# Fitting a minibinder to an archaeal RNA-modifying enzyme

An exposed protein surface poses a mixed chemical problem. Its oily side chains favor being covered, while the polar groups beside them need new partners to replace any water they lose. Our target, an archaeal 16S rRNA aminocarboxypropyltransferase, presents just such a mixture across its loops and helices.

Target sequence: MENNPRLTVYHADQCAPKKCTGLKLKRFGFARIVKKIKFLPKRAIVLNPFSKIAFSASDRNRIQDFGLVALDCSWDKVQNVILKHVKGTSRCLPILIAGNPVNYGKTTKLTTVEALSAGLYISGFKEKAKTILSVFSWGHNFFDLNYELLERYCLAKNSTEIIQIQESISKDK

Starting minibinder, 77 residues: QSPVEEELRDLQVLTFNAFINNLGDLMPDGMTLKDFLNMTAKELKAFIKKMAGDFAEFFKPHLKDLDKVIAKQEAQQ

Folding the sequences together gives this model.
């Protein structure tokens, strides 16, 4: 009936239970937690802010077949994941606005659930994107703040078009 | 836009995204994507080296590509 891509959260660090959105996703059965790099799905798309390839709708089939990974760890552990993970599967998200209470309205710090939701939305799994955020009382803020951006990004065919959307936004200001 | 200008544009945008999403505290206040799009390849390389601090290692692929852009631009002179 509905495509339900596998969501994995790499979590190497201990976090406060009330602040870790990845643990809440596991508790609701939306994601699994992986603590060792060797257990990450090797062919999945990995959200990596230092990737040279922007996330786009062109990643849909790989996400559907092999899943989507978010990294919930320190930056030194992020580099280790990149070095050991399968080549060519890393993507960086385009600019989005945080809806969570800590960073509300900022473009700098998405929570794990917001990052996964953005990836799902842009790659065409819009119902799943809404569903995983729905278990957070603030989850609607993310879509309220980013509706126009997410709609433009999901229509982009590839990484180049994502970058062009970001460039065009800067010219309008 | 030539292919080398498109390569530079991609690096400007991707570098801005990496800073704003993860290293926002290391960016000068008030910097925007427009500021990055106005940098030359040499200026962007210098910016990364000056501003990323201990995180410069995450930008090694970007710096490598910036060196290639610089070489292509100089070959066209």
């Amino acid at each position: 009936m509905e495509n339900n891509p596998r969501l994995t959260v790499y979590h190497a660090d201990q976090c406060a239970p009330k602040k870790c959105t990845g643990l809440k996703l596991k508790r609701f059965g939306f994601a699994r937690i992986v603590k060792k790099i060797k257990f990450l799905p090797k062919r999945a798309i990995v959200l990596n802010p230092f990737s040279k390839i922007a996330f786009s709708a062109s990643d849909r089939n790989r996400i559907q077949d092999f899943g989507l990974v978010a990294l919930d760890c320190s930056w030194d552990k992020v580099q280790n994941v990149i070095l050991k993970h399968v080549k060519g599967t890393s993507r960086c998200l385009p600019i989005l606005i945080a809806g969570n209470p800590v960073n509300y309205g900022k473009t700098t710090k998405l929570t794990t659930v917001e990052a996964l939701s953005a990836g799902l939305y842009i790659s065409g799994f819009k119902e799943k994107a809404k569903t995983i955020l729905s278990v957070f009382s603030w989850g609607h803020n993310f879509f309220d703040l980013n509706y126009e951006l997410l709609e433009r990004y999901c229509l982009a065919k590839n990484s180049t078009e994502i970058i062009q959307i970001q460039e065009s936004i800067s010219k309008d200001k | 836009q030539s292919p080398v200008e498109e390569e530079l544009r991609d690096l400007q945008v991707l570098t801005f995204n990496a800073f704003i999403n993860n290293l926002g505290d290391l960016m000068p206040d008030g910097m925007t994507l427009k500021d990055f799009l106005n940098m030359t390849a040499k200026e962007l390389k210098a910016f990364i080296k000056k501003m990323a601090g201990d995180f410069a290692e995450f930008f090694k692929p970007h710096l490598k590509d910036l060196d290639k852009v610089i070489a292509k631009q100089e070959a066209q002179q």

Every structure here, and every gain, loss or tie, is computed rather than measured. Each trial edits the best design so far and is compared with it.

## The Phe50 and Ile95 patches

Problem: How does the F58L variant fare against the target?

Solution: It is predicted to fare far better. In binder helix 4, Phe58 lies against the target's Phe50, Trp75 and Gln79. Leucine keeps Phe50 and Gln79 and trades Trp75 for Leu83, while binder Ile20 gains contact with target Thr108. The smaller side chain may let the binder settle more comfortably. F58L is carried forward.

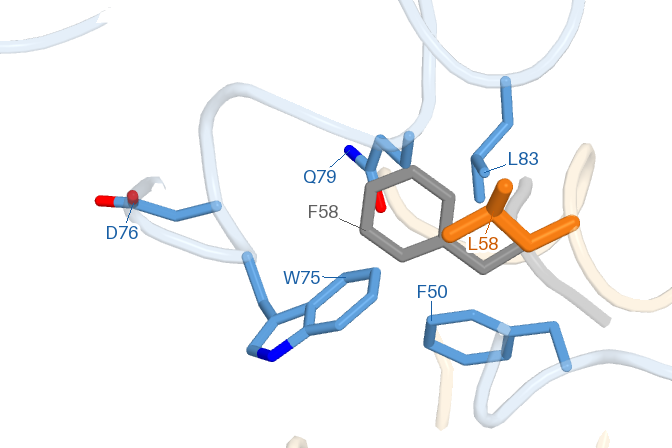
F58L, with the old side chain gray, the new one orange, and target residues including Phe50, Trp75, Gln79 and Leu83 blue. Only one of the repeated predictions is pictured each time, with dashes for its possible hydrogen bonds; the discussion ignores those that don't recur across predictions.

Problem: Is binding impaired by N17S?

Solution: Yes, predicted binding is severely impaired. Asn17, in binder helix 1, rests on target Ile95 and hydrogen-bonds to target Gln166. Serine keeps the bond but loses Ile95, suggesting that asparagine's extra reach matters alongside its polarity.

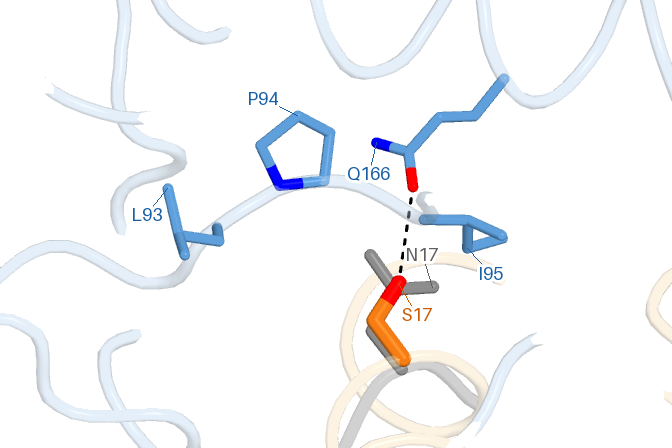
N17S beside target Ile95 and Gln166.

Problem: Is binding diminished in the L14G variant?

Solution: Yes, the model has it greatly diminished. Leu14, in binder helix 1, spans the target's Lys52 and Ile163. With glycine, no reliable bound arrangement emerges. Removing the side chain probably costs hydrophobic packing and may also loosen the helix.

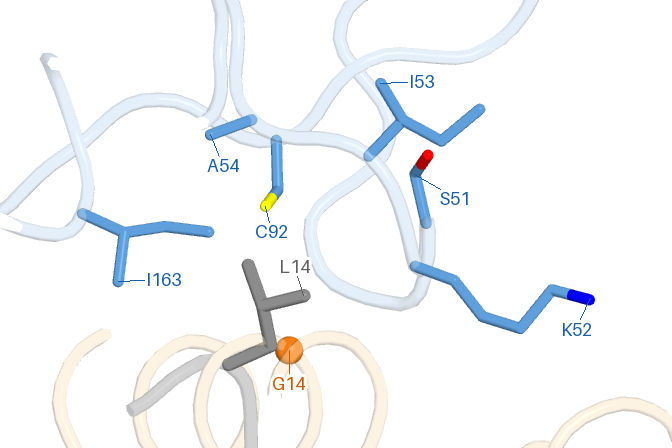
L14G among target Lys52, Ala54 and Ile163.

Problem: In a phrase, what does A18L do to binding?

Solution: A steep predicted decline. Ala18, in binder helix 1, sits against target Phe50. Leucine also reaches target Pro49, but binder Ile20 loses target Thr108. The extra bulk may wedge a close-fitting region apart.

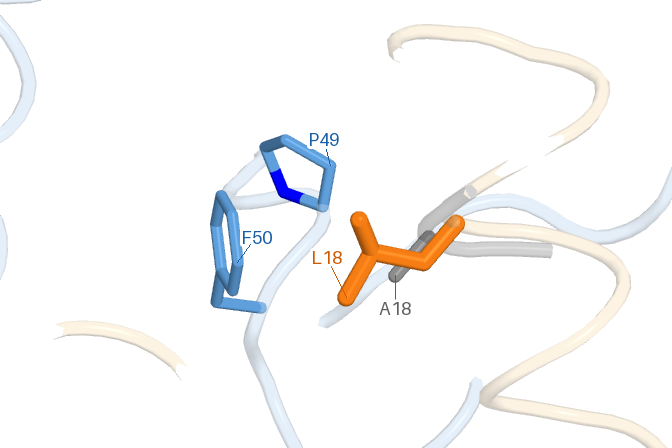
A18L beside target Pro49 and Phe50.

## The target's terminal helix and neighboring loops

Problem: How does K34I affect the thermodynamic favorability of binding?

Solution: It is computed to be about the same. Lys34, in binder helix 2, only grazes target Ser170, and isoleucine makes fuller contact. Covering a small polar residue with hydrocarbon probably earns little, and Lys34 stays.

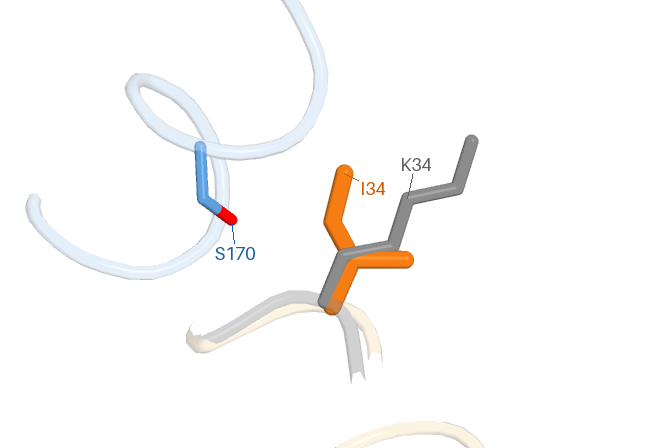
K34I beside target Ser170.

Problem: How does a variant with both L14P and F55D fare?

Solution: Far worse, by prediction. Beforehand, binder Leu14 meets target Lys52 and Ile163, while Phe55 in binder helix 4 meets target Trp75 and Gln79. The variant cannot be placed on the target with confidence. Proline tends to break helices, and aspartate replaces an oily ring with a charge, so either edit could be responsible.

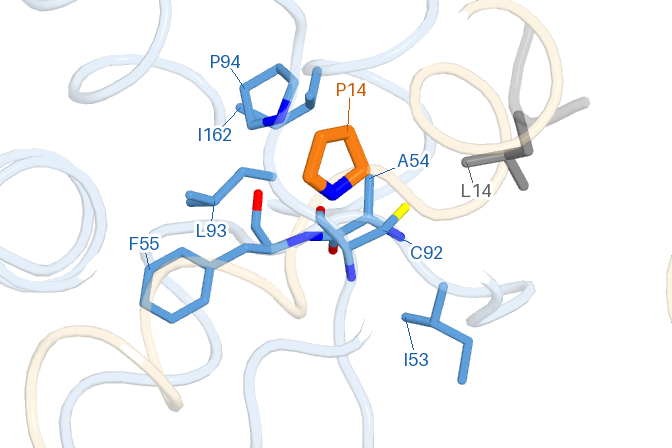
L14P, with the variant laid onto the earlier design's pose, near target Ile53, Ala54 and Pro94.

Problem: Does N21Q impair binding?

Solution: Not at all; predicted binding is greatly enhanced. Asn21, in binder helix 1, only brushes target Leu93 and Thr108. Glutamine, one methylene longer, hydrogen-bonds to the backbone of Leu93 and leans on target Ile95. That reach appears to outweigh the lost contact between binder Ile20 and target Thr108. N21Q joins F58L.

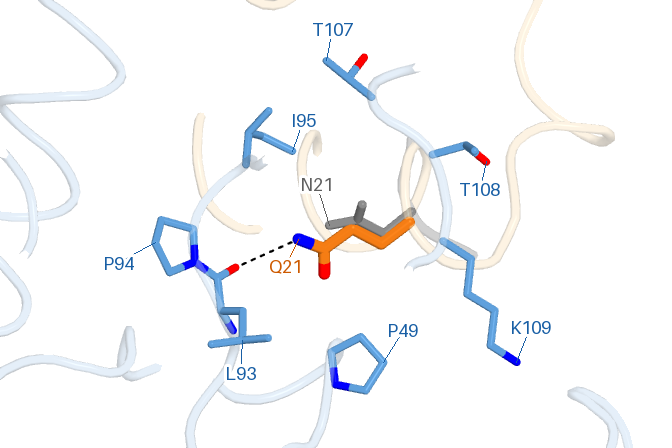
N21Q among target Leu93, Ile95 and Thr108.

Problem: Is binding diminished when V13Y and F55W come together?

Solution: Yes, it is expected to fall sharply. In binder helix 1, Tyr13 keeps valine's contacts with target Ile163 and Gln166 and adds Glu167, including a hydrogen bond to its backbone. At binder position 55, tryptophan meets target Asp76 instead of Trp75 and Gln79. Meanwhile, the binder's Arg9, Gln21 and Leu33 lose target Ile163, Ile95 and Gln166, respectively. The larger rings may displace their neighbors, though their effects cannot be separated.

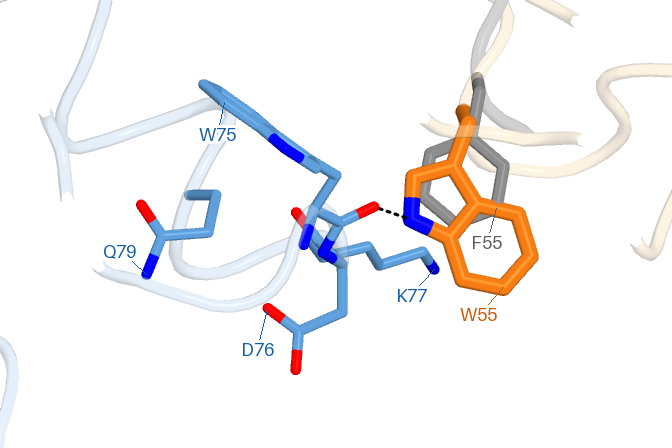
F55W near target Trp75, Asp76 and Gln79.

## The Pro49 to Ala54 loop and its surroundings

Problem: In brief, what is the binding consequence of A18M?

Solution: A predicted decline. Like the alanine it replaces, binder Met18 touches target Phe50, but binder His62 loses its contact with that ring. Crowding is again plausible, with flexible methionine perhaps easier to accommodate than branched leucine.

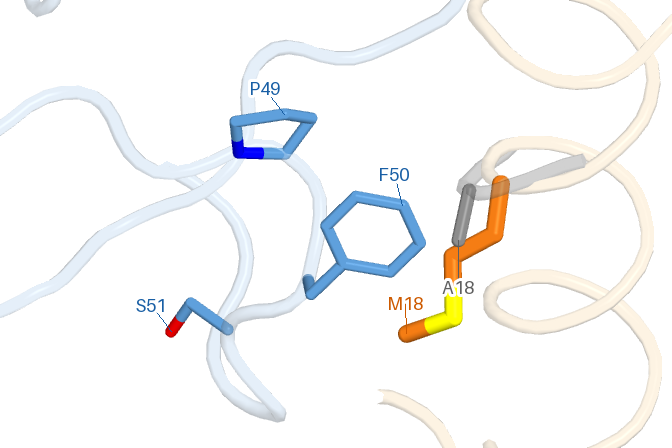
A18M beside target Pro49, Phe50 and Ser51.

Problem: What does L26K do to the favorability of binding?

Solution: It is essentially unaffected in the model. Position 26 lies in a binder loop, where neither leucine nor lysine makes lasting contact with the target. That probably explains why adding a charge matters so little. Leu26 stays.

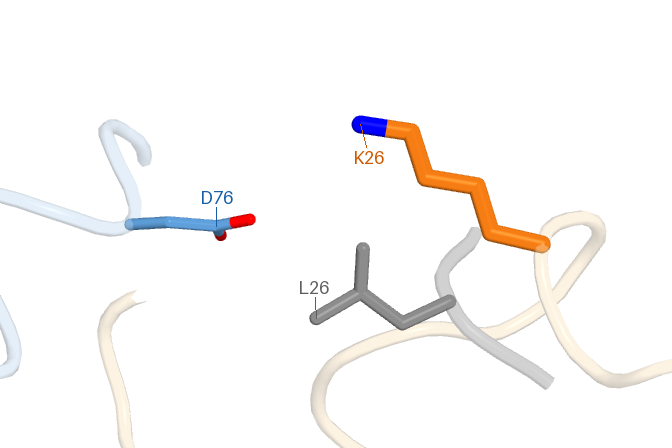
L26K, with the old binder laid onto the new pose and target Asp76 drawn.

Problem: How does the variant pairing D10N with L14H fare?

Solution: It is predicted to fare far worse. In binder helix 1, Asp10 rests against target Ile163, which asparagine hardly reaches. Binder His14 keeps leucine's target partners, Lys52 and Ile163, adds Ile53 and Ala54, and hydrogen-bonds to the Lys52 backbone. Burying a polar ring may cost more than these contacts repay, although D10N could share the blame.

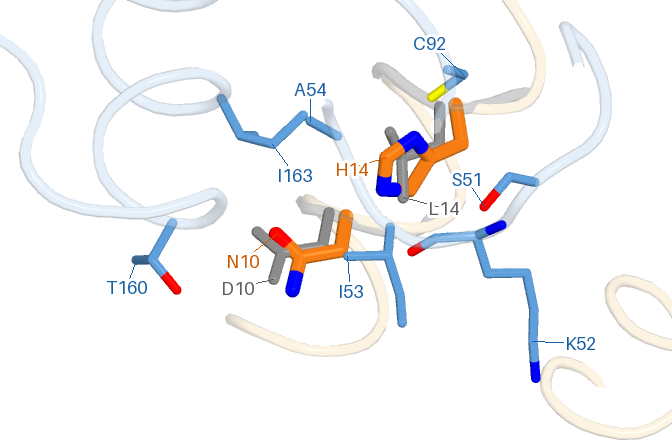
L14H and D10N among target Lys52, Ile53, Ala54 and Ile163.

Problem: Is binding impaired by N22G together with P61D?

Solution: No, modelled binding is enhanced. Asn22, in binder helix 1, contacts target Pro49, whereas glycine only skims Pro49, Phe50 and Trp75. In binder helix 4, both proline and aspartate at position 61 lie against target Lys52. Binder Ile20 regains target Thr108, binder Gln21 shifts its packing from target Ile95 to Leu93, and binder Phe55 loses target Gln79.

Glycine may make room, and aspartate may complement the lysine's charge, although no salt bridge between them appears. Neither edit can be credited alone, and both are carried forward.

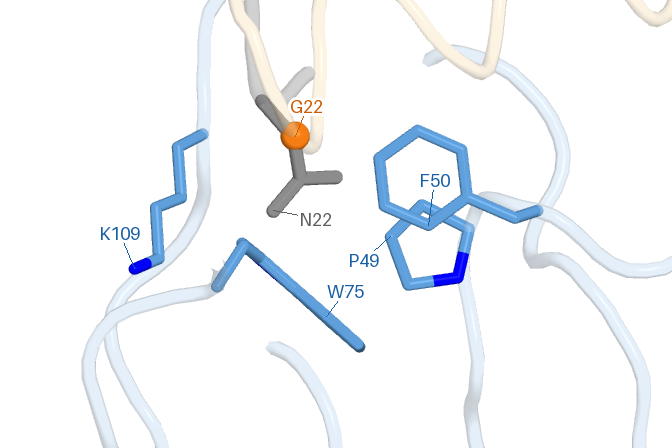
N22G near target Pro49, Phe50 and Trp75.

## The face of binder helix 1

Problem: Is binding diminished in the variant with V13N and F16M?

Solution: Yes, the prediction is for weaker binding. Binder Asn13 keeps target Ile163 and replaces valine's packing against Gln166 with a hydrogen bond. Binder Phe16 covers target Ile95, which methionine scarcely touches. Nearby contacts rearrange: binder Gln21 gains a hydrogen bond to the backbone of target Pro94, for example, while binder Arg9 loses Ile163. Reduced hydrophobic cover from either edit may outweigh the new bonds.

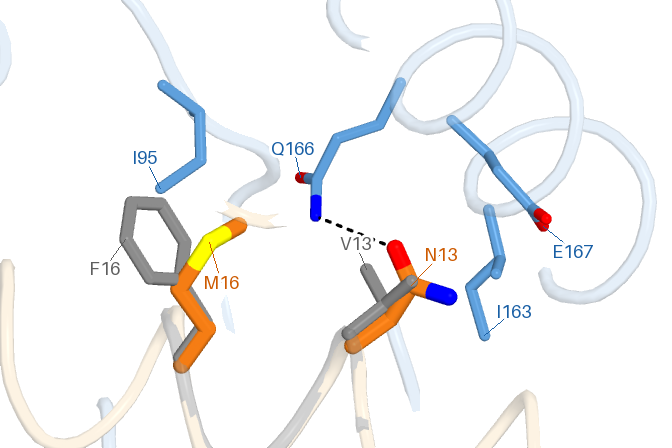
V13N and F16M beside target Ile95, Ile163 and Gln166.

Problem: In a phrase, what follows from combining F16S and A18K?

Solution: A large decline in computed binding. Binder Ser16 nearly loses the contact that phenylalanine makes with target Ile95. Binder Lys18 still touches target Phe50 and adds hydrogen bonds to the backbone of Phe50 and Ser51, yet the binder's Asn17 and His62 lose Ile95 and Phe50, respectively. Uncovering Ile95 and crowding position 18 are both plausible causes.

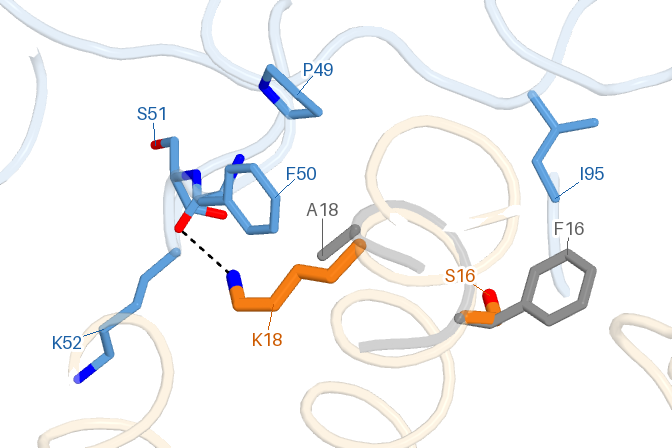
A18K and F16S near target Phe50, Ser51 and Ile95.

## The rim along binder helix 4

Problem: How does E57V affect the thermodynamic favorability of binding?

Solution: It is predicted to stay about level. Binder Glu57 has no consistent target partner, and valine merely brushes target Asn80. The position seems too peripheral to matter much, and Glu57 stays.

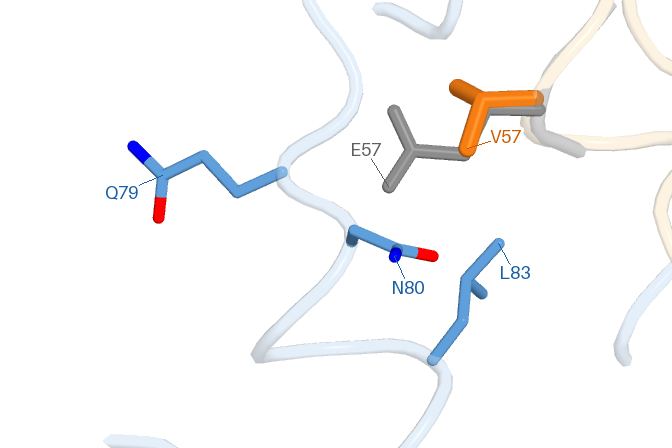
E57V near target Gln79, Asn80 and Leu83.

Problem: How does F55M fare against the best design so far?

Solution: About equally, according to the model. In this design, binder Phe55 rests against target Asp76, and methionine does the same. A flexible nonpolar chain apparently substitutes for the ring without improving on it, so Phe55 stays.

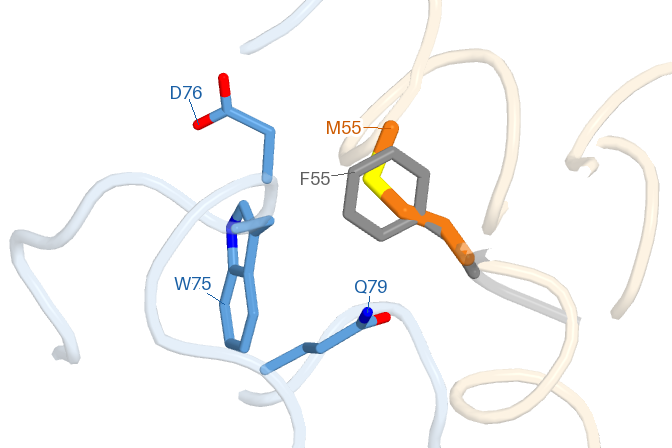
F55M beside target Trp75, Asp76 and Gln79.

## The whole interface

The best design overall carries F58L, N21Q, N22G and P61D. It has a confidently modelled interface and is predicted to bind far better than the start.

Final sequence: QSPVEEELRDLQVLTFNAFIQGLGDLMPDGMTLKDFLNMTAKELKAFIKKMAGDFAELFKDHLKDLDKVIAKQEAQQ

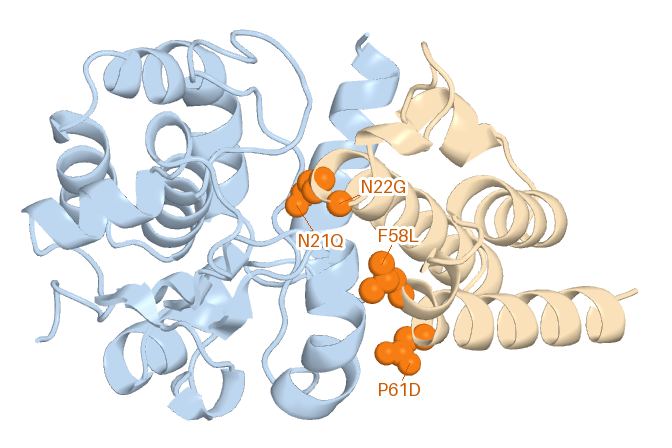
The final complex, with the target pale blue, the binder pale orange, and side chains that differ from the start as orange spheres.

## What this target wants

The predictions favor a closely fitted binder helix 1. Hydrophobic Leu14 bridges target Lys52 and Ile163, and small Ala18 sits against target Phe50. Two binder amides need sufficient reach: Asn17 to meet target Ile95 and Gln166, and Gln21 to bond to the backbone of target Leu93. Nonpolar Val13 and Phe16 on the binder also look worth keeping, though that evidence comes from paired edits.

On binder helix 4, the predictions prefer leucine to phenylalanine at position 58, beside target Phe50. They also favor binder Asp61, next to target Lys52, when paired with Gly22 on the binder. Salt bridges from binder Arg9 to target Glu167 and binder Asp65 to target Lys52 appear in both the starting and final designs, but their value is untested.

The substitutions tried singly at binder positions 26, 34, 55 and 57 make little predicted difference. What the predictions disfavor is removing the side chain at binder position 14, shortening it at 17 or enlarging it at 18, even when the extra bulk brings a new contact.